A binder for this site on the ribonuclease P protein component of an Oscillospiraceae bacterium faces a mixed chemical problem. Aromatic and aliphatic side chains, which gain from burial, lie beside arginines and lysines, which need water or polar partners.

The target sequence is: MKNTVSIKENREFSYLYRRGKFISSDCLIIYFRANRFNKNRLGITVSKKVGKAVIRNRVRRRIKESYREVESMLPLSYDFVIVARSSASLADYKKILSALKYLFKKAGLLSYEKNTDRDN

The starting nanobody is: QVQLVESGGGSVQAGGSLRLSCAASGYISSFLAVGWFRQAPGKEREGVAALLIDVGYTYYADSVKGRFTVSLDNAKNTVYLQMNSLKPEDTALYYCAATKGSLGPITSSDWLDYWGQGTQVTVSA

Structure prediction before any mutation:
Amino acid sequence: MKNTVSIKENREFSYLYRRGKFISSDCLIIYFRANRFNKNRLGITVSKKVGKAVIRNRVRRRIKESYREVESMLPLSYDFVIVARSSASLADYKKILSALKYLFKKAGLLSYEKNTDRDN
Amino acid sequence: QVQLVESGGGSVQAGGSLRLSCAASGYISSFLAVGWFRQAPGKEREGVAALLIDVGYTYYADSVKGRFTVSLDNAKNTVYLQMNSLKPEDTALYYCAATKGSLGPITSSDWLDYWGQGTQVTVSA
Repeated sequence: MKNTVSIKENREFSYLYRRGKFISSDCLIIYFRANRFNKNRLGITVSKKVGKAVIRNRVRRRIKESYREVESMLPLSYDFVIVARSSASLADYKKILSALKYLFKKAGLLSYEKNTDRDN
Repeated sequence: QVQLVESGGGSVQAGGSLRLSCAASGYISSFLAVGWFRQAPGKEREGVAALLIDVGYTYYADSVKGRFTVSLDNAKNTVYLQMNSLKPEDTALYYCAATKGSLGPITSSDWLDYWGQGTQVTVSA
């Protein structure tokens, strides 16, 4: 990831849960809020109800890879927490990527690179 | 259509306990957040507690922190509010509320889409 650092501390997740905006699809939730830094910060939550560790790690990896694909289309200076819902255990990469794009678009955050691409 | 029905209210002396229930007619897991609000006579409605269902995060108003606990039983489609060490100022009509999404913080009641009818809690000195 070029413009995003990881959220590491539990209190940073809790702050976003309490103060952030949140929207969902069937398999993902995003919590988001503007920050005061010149970069994005990302946390990923995959609860035990998604499945065993092997399943949770696969879901986490698919979310991280999906975020990497869309990162260049996002503005800077945002905190995100992406939460896997129970149905994420049944979602392939294509489903997770589509859900994440949908949520960022619904949040009004997913249009910056589209204009750049058209200039070529 | 999802409906929320509160129960478990009643009268209790100060220091006592009550457990409120909020039963949903649909799947409670379809919500992102559920919460408890209360309104005392002549006062504005205030948020008491909330639960973010998928992450298990709980919020409590300062006035009830340490005394009240919100919990969820998915199998029964029910959210609970355990109220301990009750005080006369806890007397109010208690509402359960829920949302499937919010473009504002969970602490704001303006984003809650579904409301129950309320259950009365009365705490005598």

Numbering runs sequentially along each chain, without an antibody scheme. The structures and binding effects described here may be plausible, but all are computed and none is measured. Each step modifies the best design so far, called the parent.

The first step, V55P with I106L, is computed to be strongly unfavorable. In the parent, Val55 of CDR2 rests against target Tyr17 and Val83, and Ile106 of CDR3 against target Phe22. The variant cannot be placed reliably. Proline may distort CDR2, although either substitution could be responsible.

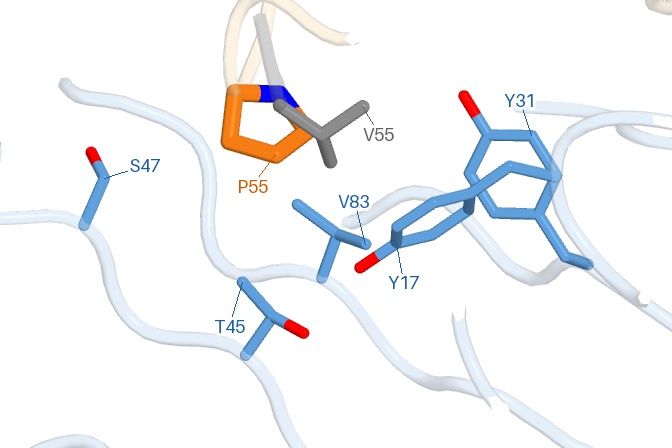
V55P, laid onto the parent's pose near target Tyr17 and Val83, with the old side chain gray, the new one orange and target residues blue. Here and below, any dashes link polar atoms that lie close in one sampled model; the description keeps to bonds found in a majority of the models.

Combining S29W, G101V and S102V gives a poorer predicted binder. Trp29 in CDR1 reaches target Lys49, but in CDR3 Val101 finds no steady partner, Val102 lacks the backbone hydrogen bond that serine made to target Phe22, and Thr99 loses that residue too. Adjacent branched side chains may reshape the loop.

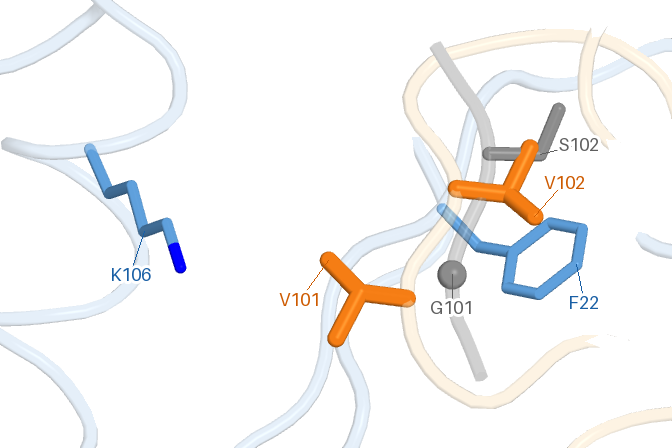
S102V and G101V with target Phe22 and Lys106.

S30R with T107R is predicted to diminish binding. The original residues only graze target Arg85 and Arg18, respectively, and neither new arginine holds a contact. Binder Ser102 also loses its hold on target Phe22. Repulsion between like charges is a plausible cause.

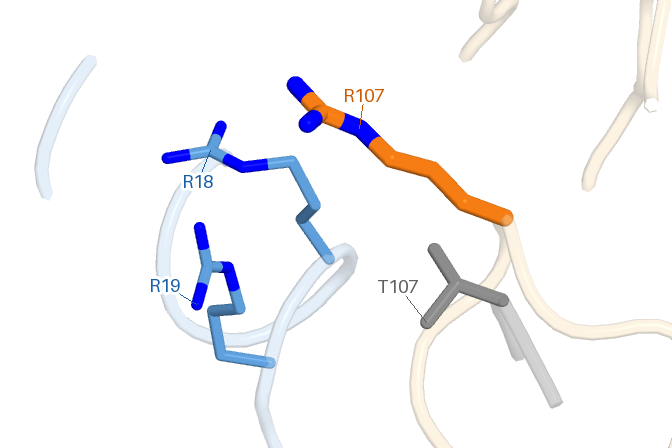
T107R with target Arg18 and Arg19.

The pair L32I and D54S is favored by the calculation. Ile32 in CDR1 keeps leucine's contacts with target Phe22, Ser24 and Ile29. In CDR2, Ser54 gives up aspartate's salt bridge to target Arg85 and hydrogen-bonds through its backbone to target Ser47. New bonds also link the backbones of binder Ser30, Lys100 and Ile106 to target Arg85, Ser24 and Arg18, respectively, and may outweigh the lost ion pair. Both substitutions are carried forward.

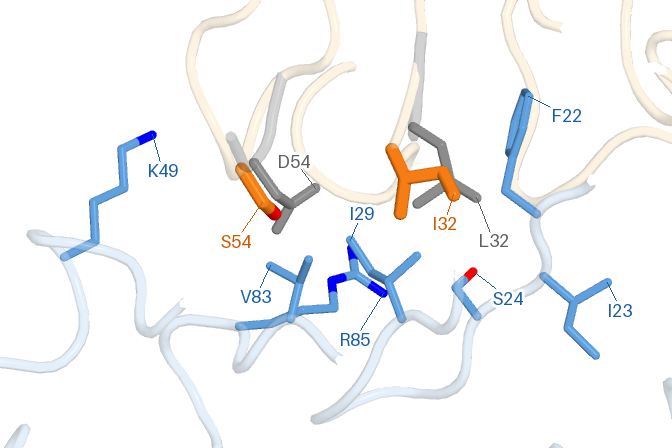
L32I and D54S with target Phe22, Ser24, Ile29 and Arg85.

On this parent, K100Y with I106P yields a far poorer predicted binder. These CDR3 positions supplied the backbone bonds to target Ser24 and Arg18, and no dependable complex now emerges. Proline restricts the backbone and has no amide hydrogen to donate, which could disrupt such pairing.

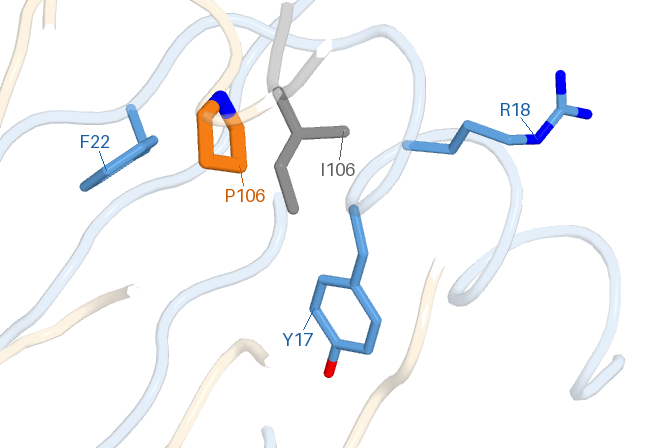
I106P with target Tyr17, Arg18 and Phe22.

L52F, S54T and K100F together are strongly disfavored by the calculation. Leu52 in CDR2 lay against target Tyr17 and Tyr31, while the other two positions bonded to target Ser47 and Ser24. The variant's placement is too uncertain for contacts to explain the loss.

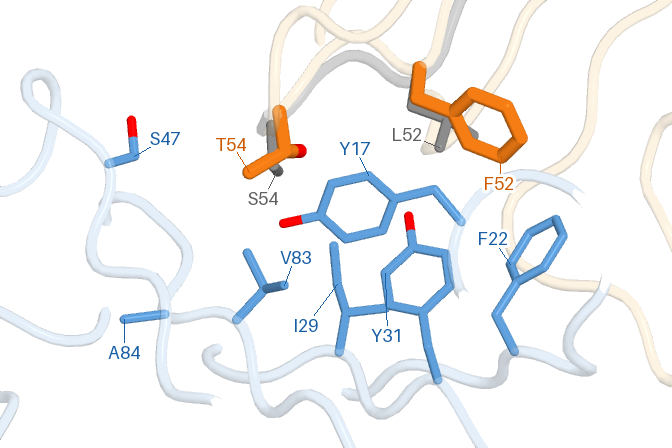
S54T and L52F with target Tyr17, Tyr31 and Ser47.

Introducing F31Y and L103Y is predicted to diminish binding sharply. Phe31 in CDR1 and Leu103 in CDR3 only brushed target Arg85 and Lys21, respectively, yet the variant has no well-defined binding mode. Such light contacts do not account for so large an effect.

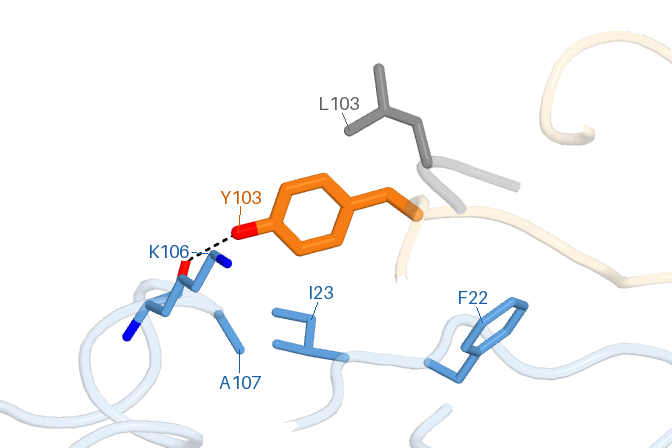
L103Y with target Phe22, Ile23 and Lys106.

The step comprising L52Y, T99I and P105Q is computed to be unfavorable. Tyr52 keeps target Tyr17 but loses target Tyr31. In CDR3, Ile99 still meets target Phe22, whereas Gln105 merely skims target Arg19, on which proline had rested. Binder Gly104 gains a backbone bond to target Phe22, apparently too little to offset losses that include the bonds from Lys100 to target Ser24.

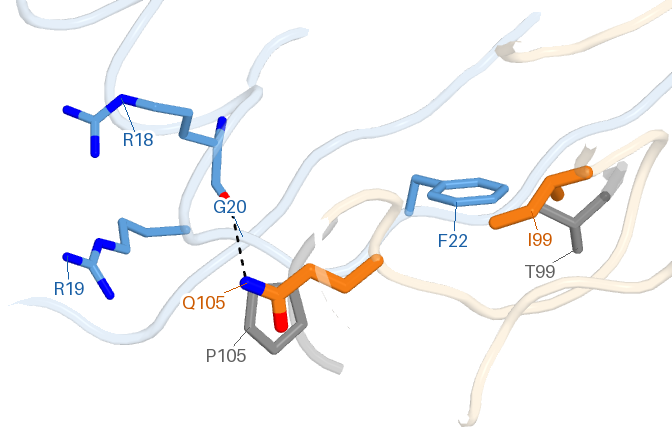
P105Q and T99I with target Arg19, Gly20 and Phe22.

With S29I, Y59F and G101S, the nanobody is a poorer predicted binder. Its residue 29 stays peripheral, Phe59 in CDR2 touches target Tyr17 as well as Arg18, and Ser101 meets target Ile23. Losses elsewhere may matter more: Ala33 leaves target Phe22, Pro105 leaves target Arg19, and Lys100 no longer pairs with the backbone of target Ser24.

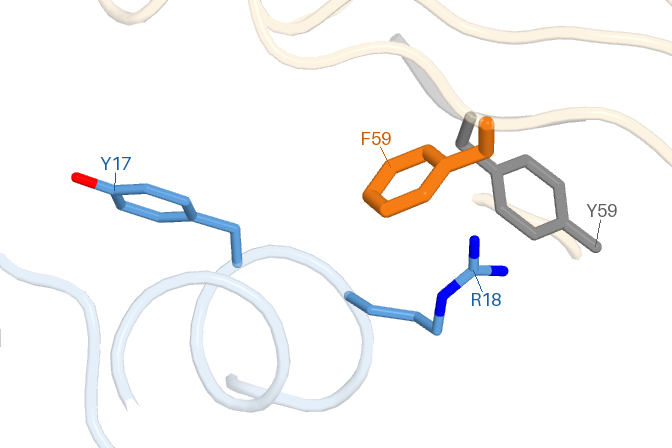
Y59F with target Tyr17 and Arg18.

G101S, this time with L112V, is predicted to boost binding. Ser101 only grazes target Ser24 and Lys106, and CDR3 position 112 has no steady contact before or after, so the benefit appears indirect. Binder Tyr57, Leu103 and Ile106 gain packing on target Arg18, Ile23 and Phe22, respectively, although Thr99 loses its contact and Lys100 and Ser102 lose backbone pairings. This variant becomes the parent.

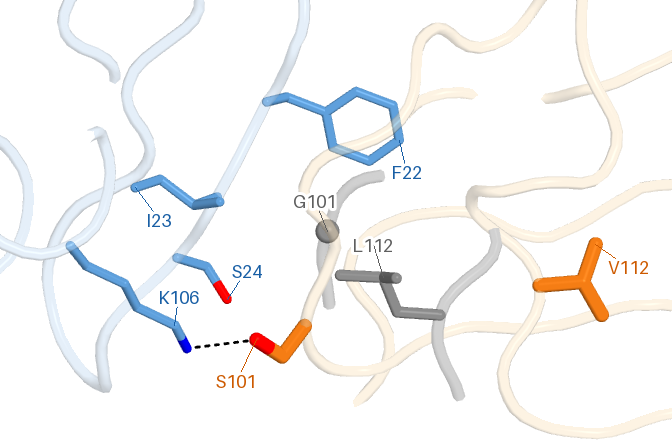
G101S and L112V with target Phe22, Ile23, Ser24 and Lys106.

The combination of A33L, Y57F and T107S is computed to be highly unfavorable. Ala33 in CDR1 touched target Phe22, Tyr57 in CDR2 spanned the target's helical Ser14, Tyr17 and Arg18, and Thr107 met that same arginine. No reliable complex remains to inspect, but crowding by leucine or loss of the tyrosine hydroxyl could contribute.

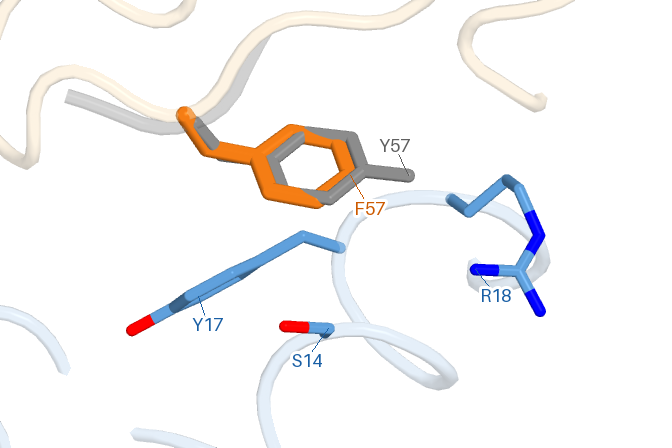
Y57F with target Ser14, Tyr17 and Arg18.

Y57P with S102Y makes a much poorer predicted binder. Proline removes the ring that lay along the target helix, and tyrosine adds bulk where a small serine met target Phe22. Either might explain why the variant finds no convincing position.

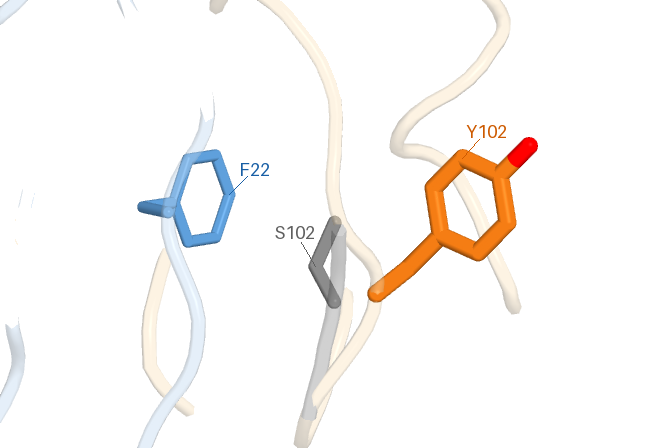
S102Y with target Phe22.

Reverting through I32L while adding Y57H and S102Q is heavily disfavored by the calculation. The binding geometry is again uncertain. Leucine at position 32 made the same contacts as isoleucine earlier, so suspicion falls more on the smaller ring against the target helix or the longer side chain beside target Phe22.

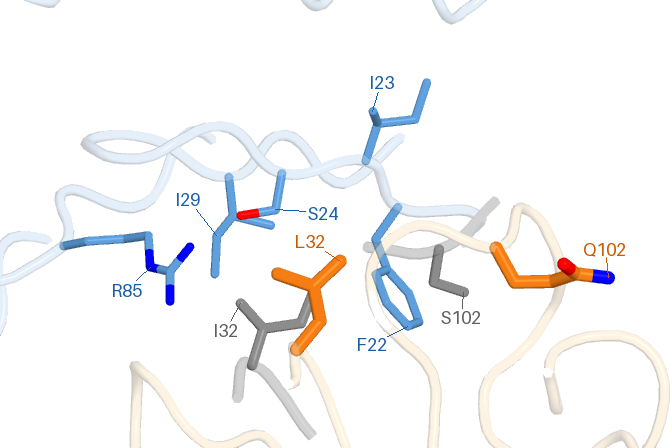
I32L and S102Q with target Phe22, Ser24 and Ile29.

A33N with L103Q is predicted to diminish binding greatly. Asn33 still touches target Phe22 and Gln103 still touches target Ile23, but the backbone bond from position 103 to target Phe22 disappears, as does packing on that residue by binder Ser102 and Ile106. Despite some contacts gained elsewhere, polar amides seem ill suited to this nonpolar patch, perhaps because they are costly to strip of water.

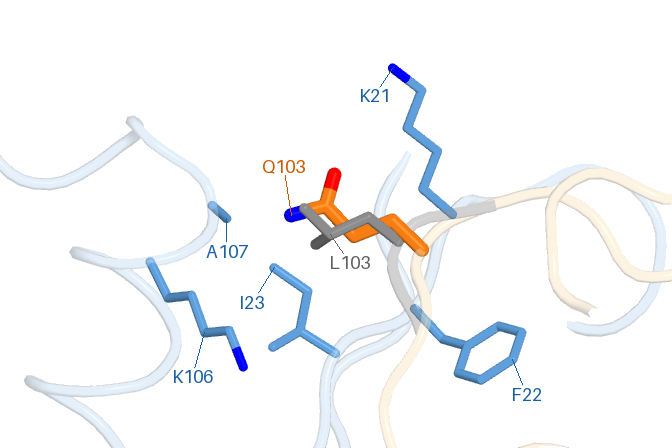
L103Q with target Lys21, Phe22 and Ile23.

Together, L52F, S101Y and P105Q give a better predicted binder, which becomes the parent. Phe52 retains target Tyr17 and Tyr31 and adds target Phe22, forming an aromatic cluster. Where serine made only glancing contact, Tyr101 lies on target Ile23 and pairs with the backbone of target Ser24. Gln105 hydrogen-bonds to the backbone of target Arg19, and binder Thr99 and Gly104 engage target Phe22. Since L52F and P105Q each appeared in a disfavored combination, context probably matters, and no single substitution can take the credit.

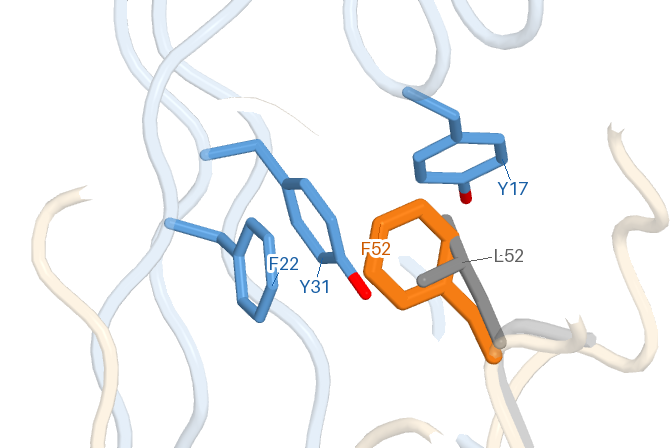
L52F with target Tyr17, Phe22 and Tyr31.

Pairing I32W with Y57I is computed to be very unfavorable. Ile32 fitted against target Phe22, Ser24 and Ile29, where tryptophan may be too large, and isoleucine probably covers less of the target helix than Tyr57 did. Without a trustworthy model of the variant, both remain inferences.

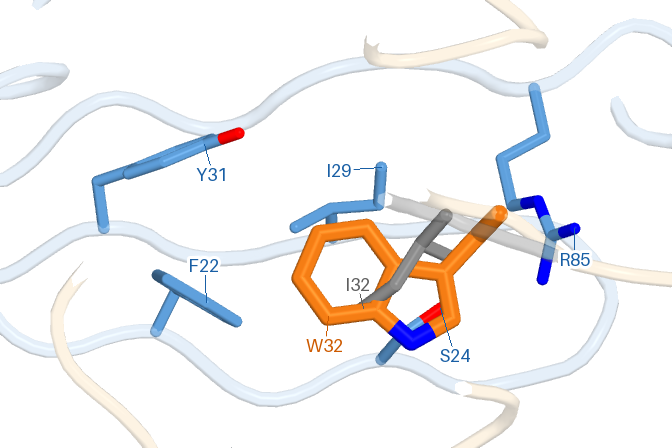
I32W with target Phe22, Ser24 and Ile29.

The best design overall carries L32I, L52F, D54S, G101Y (by way of serine), P105Q and L112V. It is a far better predicted binder than the starting nanobody, and its interface is modelled with confidence.

Its sequence is: QVQLVESGGGSVQAGGSLRLSCAASGYISSFIAVGWFRQAPGKEREGVAALFISVGYTYYADSVKGRFTVSLDNAKNTVYLQMNSLKPEDTALYYCAATKYSLGQITSSDWVDYWGQGTQVTVSA

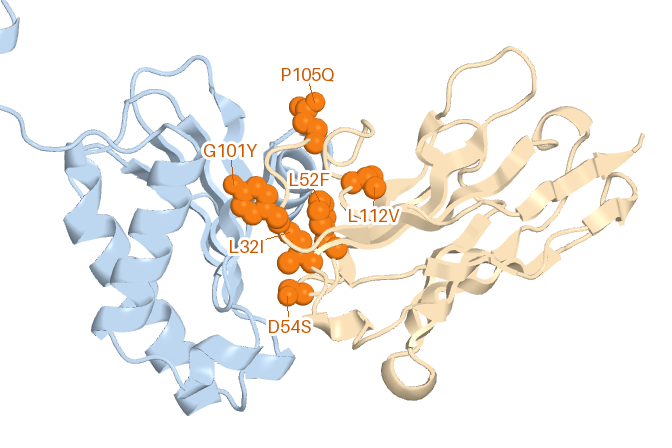
The whole final complex, with the target pale blue, the binder pale orange and side chains that differ from the start as orange spheres.

The predictions favor a binder that surrounds target Phe22 with largely nonpolar side chains: a medium aliphatic residue at 32, a small alanine at 33, and Phe52, Ile106 and Trp111. Along the same target strand, they favor CDR3 backbone hydrogen bonds from positions 101, 103 and 104, with Tyr101 and Leu103 covering target Ile23 and a small serine at 102. The target helix is met by binder Val55, Tyr57 and Tyr59, and by a hydrogen bond from Gln105. The salt bridge to target Arg85 appears dispensable.

The changes to avoid, each seen only in combination, are replacing Tyr57, enlarging positions 32, 33 or 102, putting proline into the contacting loops at 55, 57 or 106, placing amides at 33 and 103, and adding arginines beside the target's own.